A loop glutamate, reached by both chains of an antibody Fv, marks this site on a peptidase family U32 C-terminal domain-containing protein from Blautia. All structures and binding outcomes here are computational predictions, not experimental measurements.

Target, possibly a single domain: MKEYTYLGFVEELTPEGMAQITQRNKFSVGEKIEVMKPDGRNLEVTVRRILNEEGEEVESAPHPQQRLYVDVGVTFQPYDILRRQEETT

Starting Fv: VH: EVQLVESGGGLVQPGGSLRLSCAASGFKVSDVVMHWVRQAPGKGLEWVASINADDDTTSYADSVKGRFTISADTSKNTAYLQMNSLRAEDTAVYYCARLASGEEAYWGQGTLVTVSS VL: DIQMTQSPSSLSASVGDRVTITCRASQSVKSFLAWYQQKPGKAPKLLIYSASRLQSGVPSRFSGSRSGTDFTLTISSLQPEDFATYYCQQGHTGPLTFGQGTKVEIK

Predicted structure:
């Protein structure tokens, strides 16, 4: 059984397809995460960019409840879920 | 290498129809939001339509709503703009573009649409 | 719709001049502002993204800045190849909107 840490969900998209989320757990640029689509598809992606609420690049999202923009190299749908797979022991 | 190649422009009478194509290479059209942007002769840039082919979400400028339809064929990696009920003010060079979050902005060479009697 | 008001509409300048072009958004677009250069018969070329980030391969004489809803493109020392039309574009709120353009001409 795989275990996941919930990172947030896509609340809005910019007109150019970048996702706005409210962060729920810490994540950083370069991290591998999973995007869970409303249609049941799961995509493994690498976090390429994180932008703060003003649209400025940051290396990590260390504080929960922060509004962020996330780029993973592909666009999103509203309500895509972002999560990190935890290591299994 | 990313490339966008528009085709399908030409001369058409008012009230006529035309379909523009944007063949993409170097990326999947389903991975990005694709846009059509037009430029009338001697004028500025005007956004026309966008498609997110992942969920088929579309949006249109008010000036073209009900007349233009944007679509994508992921098997051909191609976006389309179906233009119906064309008017003289639709005369422009039509660009397809991938405007993904700044640093990866790509434009085609443009295709000219002339609407004239 | 967010209106992008660009000024001046045109300017004349000499090689070596400092050139400043401004763009004002009718409401906040945060830092989701791009600057494009366009030469006759060509597609627009991205210069600046995220208000102030220089695109790869663009000379460092180009810079962008933001103060609230006011954005500035600066060319520190104009070169012969910089005579072109420049557009700002916001990407924060649909629909995408462009400034009307600024033509930079040789004096």
């Amino acid at each position: 059984m795989k275990e996941y840490t919930y990172l947030g969900f896509v609340e809005e998209l910019t007109p150019e397809g970048m996702a706005q989320i409210t962060q729920r757990n810490k994540f950083s640029v370069g991290e591998k995460i999973e995007v869970m689509k409303p249609d049941g598809r799961n995509l493994e992606v690498t976090v390429r960019r994180i932008l703060n609420e003003e649209g400025e690049e940051v290396e990590s999202a260390p504080h929960p409840q922060q509004r962020l923009y996330v780029d993973v190299g592909v666009t999103f749908q509203p309500y895509d879920i972002l999560r990190r797979q935890e290591e299994t022991t | 290498e990313v490339q966008l190649v528009e085709s399908g422009g030409g001369l058409v009478q008012p009230g006529g129809s035309l379909r523009l194509s944007c063949a993409a290479s170097g990326f999947k059209v389903s991975d990005v939001v694709m846009h059509w942007v037009r430029q009338a002769p001697g004028k500025g840039l005007e956004w026309v339509a966008s498609i997110n082919a992942d969920d088929d979400t579309t949006s249109y400028a008010d000036s073209v709503k009900g007349r233009f339809t944007i679509s994508a064929d992921t098997s051909k990696n191609t976006a389309y703009l179906q233009m119906n009920s064309l008017r003289a003010e639709d005369t422009a060079v039509y660009y397809c573009a991938r405007l993904a979050s700044g640093e990866e902005a790509y434009w085609g060479q443009g295709t000219l649409v002339t609407v004239s009697s | 719709d967010i209106q992008m008001t660009q000024s001046p509409s045109s300017l004349s300048a000499s090689v070596g001049d400092r050139v400043t072009i401004t763009c004002r958004a009718s409401q906040s677009v945060k830092s989701f502002l791009a600057w494009y250069q366009q030469k006759p018969g060509k597609a627009p070329k991205l210069l600046i993204y995220s208000a102030s980030r220089l695109q790869s391969g663009v000379p460092s004489r180009f810079s962008g800045s933001r103060s609230g809803t006011d954005f500035t493109l600066t060319i520190s020392s104009l070169q012969p190849e910089d005579f072109a039309t420049y557009y700002c574009q916001q990407g924060h709120t649909g629909p995408l909107t462009f400034g009307q353009g600024t033509k930079v001409e040789i004096k």

Numbering is sequential along each chain. H: and L: denote the heavy and light chains, and target residues have no prefix. The glutamate, E16, lies beside P15. The Fv also meets the acidic E53–E57 loop, the V74–Q77 loop, and strands bearing M18, R48, R49, L51 and Y69. Each mutant is built on and compared with the template, the best design so far.

The first mutant is L:S31→N/L:G91→Y. In CDR-L1, L:S31 hydrogen-bonds to the E54 backbone and rests on G55; in CDR-L3, L:G91 grazes T14, P15 and E16. The model suggests lower affinity than before. The asparagine keeps the serine's contacts. The tyrosine meets E16, but H:L99, L:Q89 and L:L96 lose that residue, possibly crowded away by the ring.

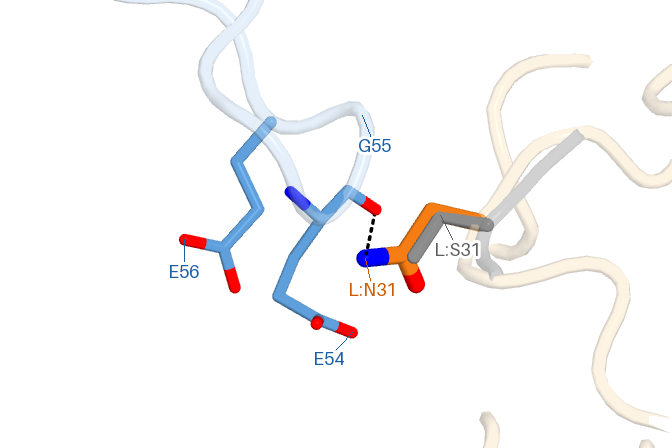
L:S31→N near E54, G55 and E56, with the old side chain gray, the new one orange and target residues blue. The close-ups each come from a single predicted structure, whose polar contacts are dashed; the description keeps to bonds found in a majority of the models.

L:S31→N is then tested alone, at the same contact with E54 and G55. The binder is predicted to attach about as firmly. The hydrogen bonds persist, with some added contact to E54. This points to L:G91→Y as the likely cause of the earlier loss.

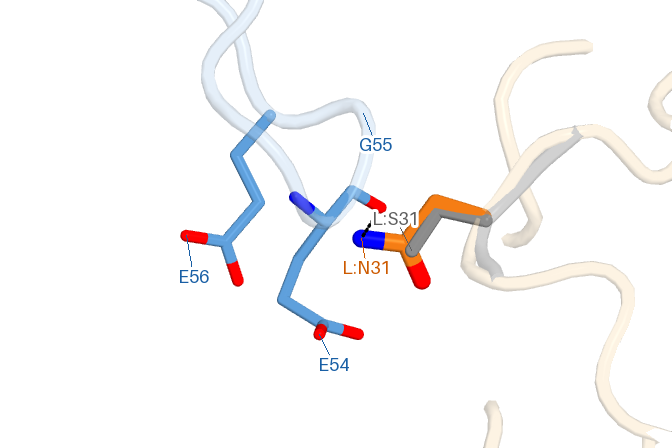
L:S31→N beside E54, G55 and E56.

H:E103→P/L:G94→L replaces a CDR-H3 glutamate salt-bridged to R48 and a CDR-L3 glycine that skims P15. The pair is computed to enhance affinity and becomes the template. H:P103 lies against R49 and L:L94 against P15, while L:K30 takes over the hydrogen bond to Y69 from L:H92. Proline may stiffen its loop, and leucine offers a nonpolar partner for the P15 ring, but their contributions cannot be separated.

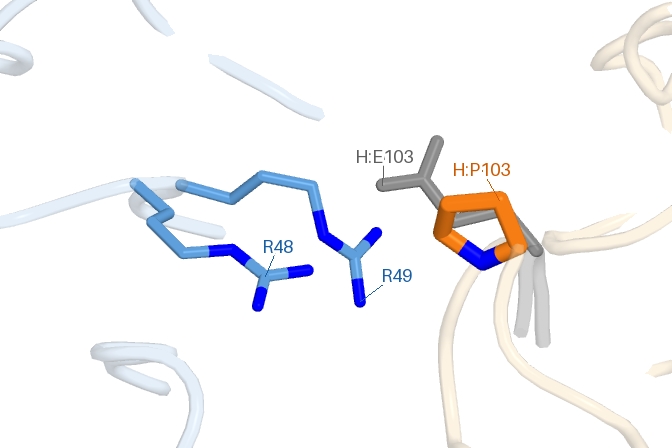
H:E103→P with R48 and R49.

In H:E104→D/L:F32→R, the CDR-H3 glutamate pairs with R48, and the CDR-L1 phenylalanine covers L51, G55 and Y69. Binding drops, according to the model. The shorter aspartate still pairs with R48 but sits near the like charge of D71. The arginine turns toward T14 and forms a salt bridge with E16, abandoning a largely nonpolar patch. Either change could account for the loss.

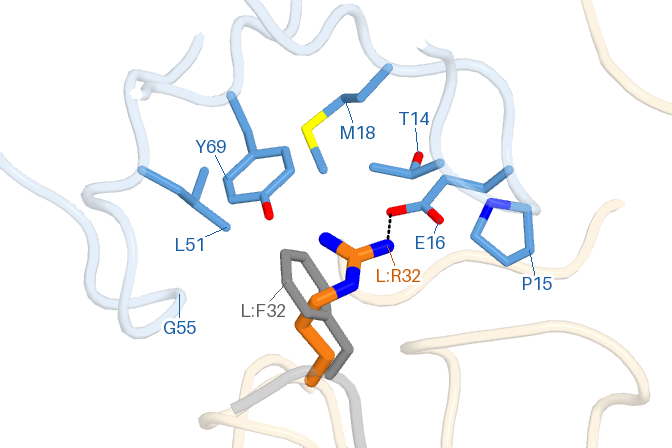
L:F32→R among T14, P15, E16, M18, L51, G55 and Y69.

H:D55→N/L:S50→M alters a CDR-H2 aspartate resting on Q77 and a CDR-L2 serine at the fringe of R49. The model leaves affinity about where it was. The asparagine stays on Q77, so charge seems unnecessary there. The methionine reaches G55 while L:F32 loses L51 and G55, perhaps an even trade.

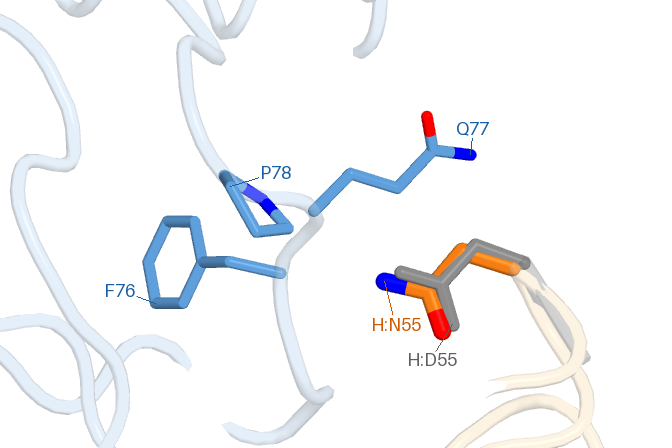
H:D55→N beside F76, Q77 and P78.

H:L99→F/L:K30→Y replaces a CDR-H3 leucine now only brushing E16 and a CDR-L1 lysine that lies along E54 and hydrogen-bonds to Y69 and the E53 backbone. The binder is expected to attach much less firmly. The phenylalanine remains marginal to E16, and the tyrosine keeps only the E54 contact. Losing the lysine's hydrogen bonds and its positive charge beside an acidic loop is a plausible cause, though neither swap is isolated.

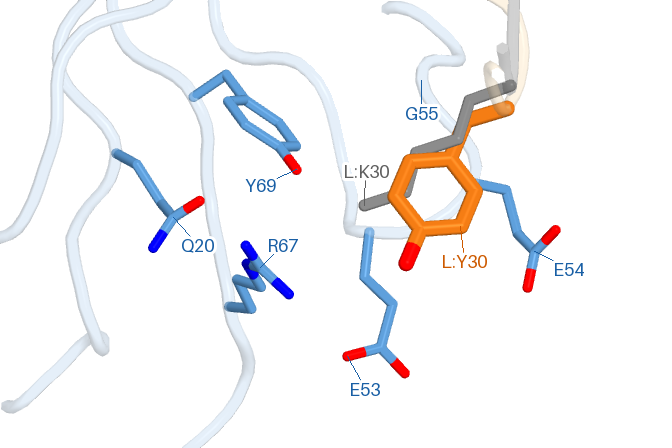
L:K30→Y with Q20, E53, E54, G55, R67 and Y69.

L:S31→N returns on the current template, where the serine still holds E54 and G55. The computed effect is roughly neutral. One hydrogen bond to E54 disappears, but the backbone-to-backbone bond remains, suggesting that the main chain matters most here.

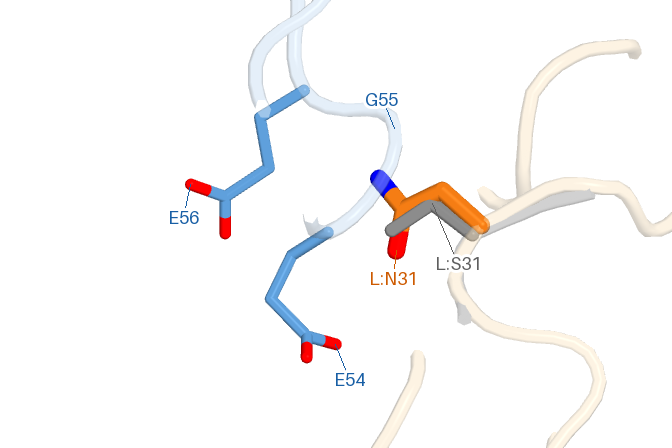
L:S31→N next to E54, G55 and E56.

H:G102→E/L:K30→W changes a CDR-H3 glycine in faint contact with R49, along with the lysine bonded to E53 and Y69. Modelled binding falls sharply. The glutamate pairs with R48, and the tryptophan spreads across N52–G55 and Y69, but the lysine's hydrogen bonds are gone and L:S31 loses E54 and G55. Both aromatic replacements of L:K30 thus accompany large losses, which suggests that surface coverage cannot replace its polar interactions, although the partner swaps may contribute.

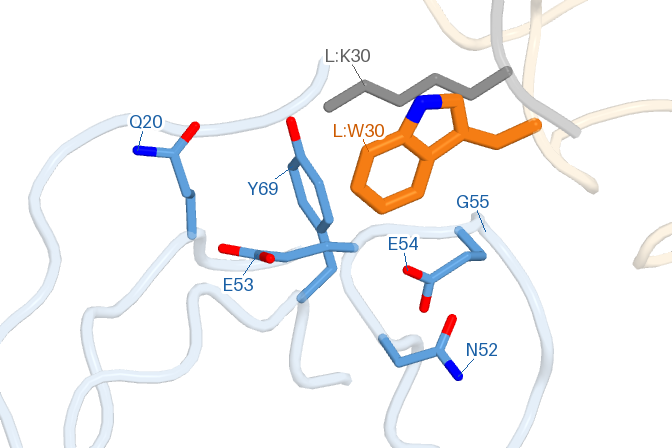
L:K30→W with Q20, N52, E53, E54, G55 and Y69.

L:H92→W enlarges a CDR-L3 histidine that only grazes P15 and Y69. The model suggests essentially unchanged affinity. The tryptophan settles against Y69, and L:Y49 and L:S50 gain contacts with R49. These additions do not explain the flat result.

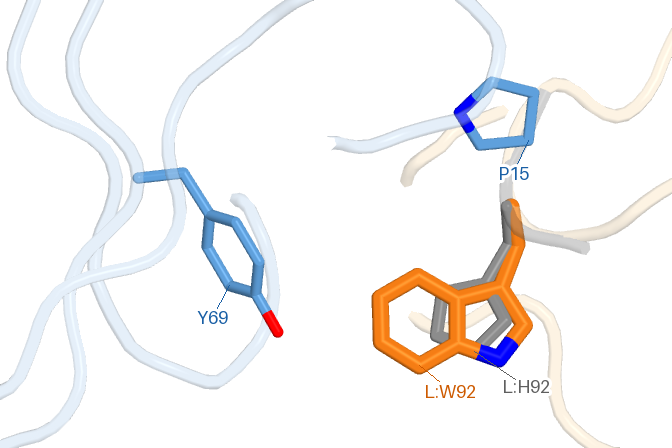
L:H92→W near P15 and Y69.

H:D55→N/L:L96→G changes the aspartate on Q77 and a CDR-L3 leucine resting against P15. The binder is predicted to attach less firmly. The glycine makes no lasting target contact, the asparagine only skims Q77 and P78, and H:N52 loses its hydrogen bond to the F76 backbone. Since H:D55→N was tolerated earlier, the missing leucine side chain is the likelier cause.

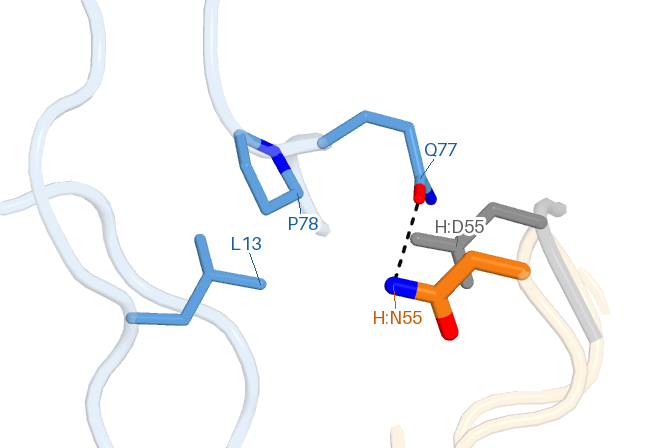
H:D55→N with L13, Q77 and P78.

H:D55→N/L:L96→I revisits the same contacts with Q77 and P15. The prediction is close to neutral. Both contacts survive, and L:S50 gains a hydrogen bond to R49. Only the residue at L:96 differs from the preceding mutant, supporting a need for nonpolar bulk against P15.

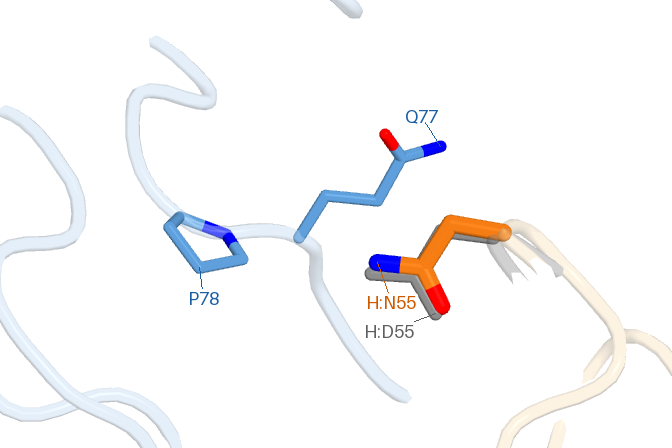
H:D55→N beside Q77 and P78.

L:H92→Y places another aromatic residue where the histidine brushes P15 and Y69. Binding holds about steady in the model. The tyrosine is just as peripheral, and the position appears indifferent among the rings tested.

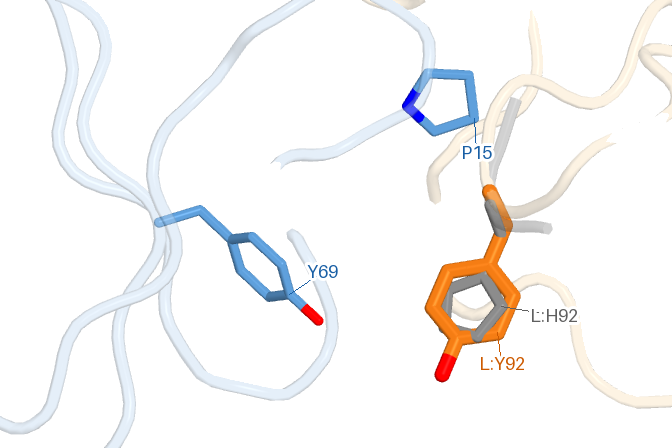
L:H92→Y near P15 and Y69.

L:F32→S/L:T93→H replaces the phenylalanine over L51, G55 and Y69 and a CDR-L3 threonine at the edge of P15. The model suggests far lower affinity. It cannot place the complex reliably, so no new contacts can be assigned. Removal of the ring is a reasonable suspect, consistent with the arginine mutant, but L:T93→H may share responsibility.

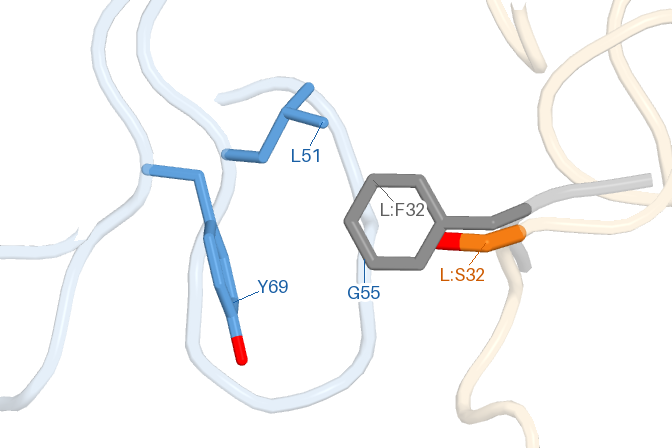
L:F32→S with L51, G55 and Y69.

H:D55→N/H:S101→Y changes the aspartate on Q77 and a CDR-H3 serine whose backbone hydrogen-bonds to E16. The binder is expected to attach with similar firmness. The tyrosine keeps that bond and leans on E16 and M18. Meanwhile, the asparagine loosens from Q77, and H:N52 exchanges its F76 hydrogen bond for one to T75. Gains and losses may cancel.

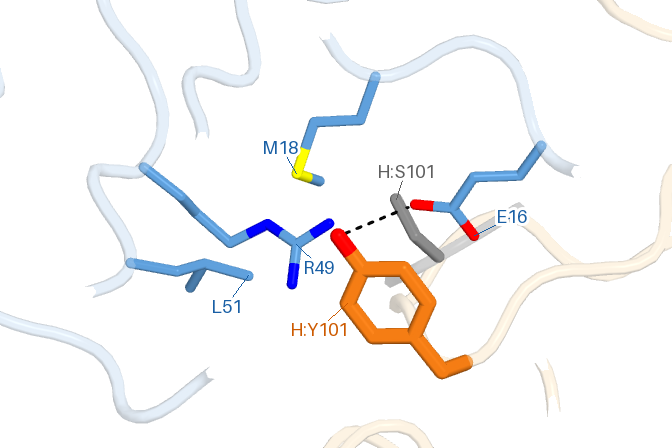
H:S101→Y among E16, M18, R49 and L51.

L:R53→Y/L:L96→A replaces a CDR-L2 arginine salt-bridged to E57 and the leucine against P15. The pair is computed to reduce affinity severely. The tyrosine touches E57 but cannot complement its charge, and the alanine scarcely reaches P15. Both probably cost binding, the latter in line with the glycine result.

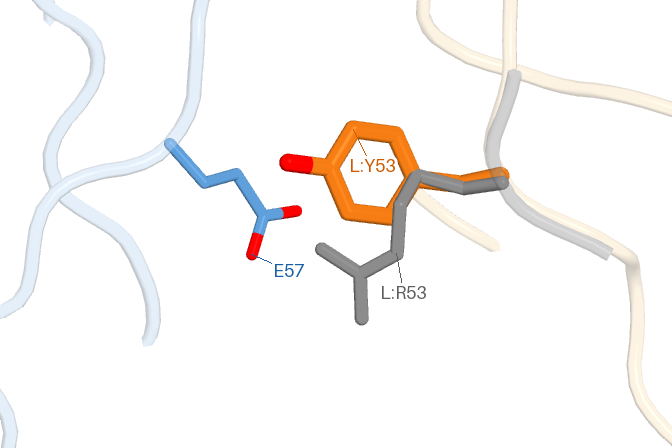
L:R53→Y beside E57.

H:N52→Q lengthens a CDR-H2 asparagine that hydrogen-bonds to the F76 backbone. Predicted binding rises, and the mutant becomes the template. The glutamine keeps that bond and also lies against T75. Elsewhere, H:H35 gains a hydrogen bond to E16, while H:D54 loses its salt bridge with R41 and hydrogen bond to Q77. The extra methylene may let the heavy chain seat more favorably.

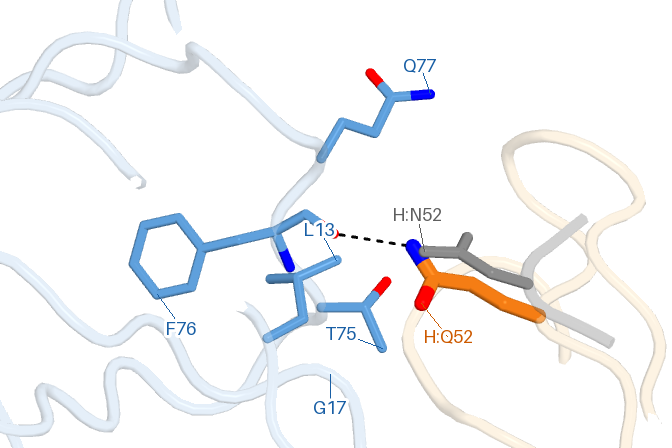
H:N52→Q with L13, G17, T75, F76 and Q77.

The best design carries H:N52→Q/H:E103→P/L:G94→L. It is predicted to bind far better than the starting Fv, with moderate confidence in the modelled interface.

Final Fv: VH: EVQLVESGGGLVQPGGSLRLSCAASGFKVSDVVMHWVRQAPGKGLEWVASIQADDDTTSYADSVKGRFTISADTSKNTAYLQMNSLRAEDTAVYYCARLASGPEAYWGQGTLVTVSS VL: DIQMTQSPSSLSASVGDRVTITCRASQSVKSFLAWYQQKPGKAPKLLIYSASRLQSGVPSRFSGSRSGTDFTLTISSLQPEDFATYYCQQGHTLPLTFGQGTKVEIK

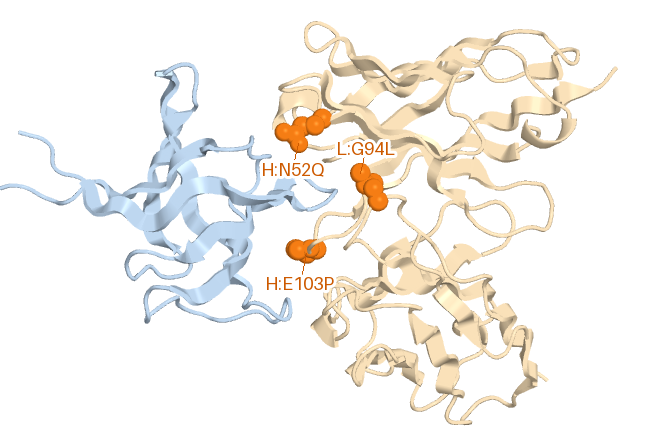
The final complex, with the target pale blue, the binder pale orange and side chains that differ from the start as orange spheres.

For this target, the predictions favor nonpolar bulk against P15, from leucine or isoleucine at L:96 and from L:L94, whose gain is shared with H:P103 on R49. They favor an aromatic ring at L:32 over L51, G55 and Y69, and glutamine at H:52 to reach T75 while bonding to the F76 backbone. The acidic loop appears to want the basic L:K30 and L:R53, alongside the untested L:R66. H:E104 supplies the opposite charge for R48, H:H35 bonds to E16, and the backbones of L:S31 and H:D31 engage E54 and T75.

The predictions argue against small residues at L:96, a bulky ring at L:91, aromatic replacements for L:K30 or L:R53, and removal of the L:F32 ring, although much of this evidence comes from paired swaps. The substitutions tried at L:31, L:50, L:92, H:55 and H:101 appear tolerated but bring no clear predicted gain, even where they add contact.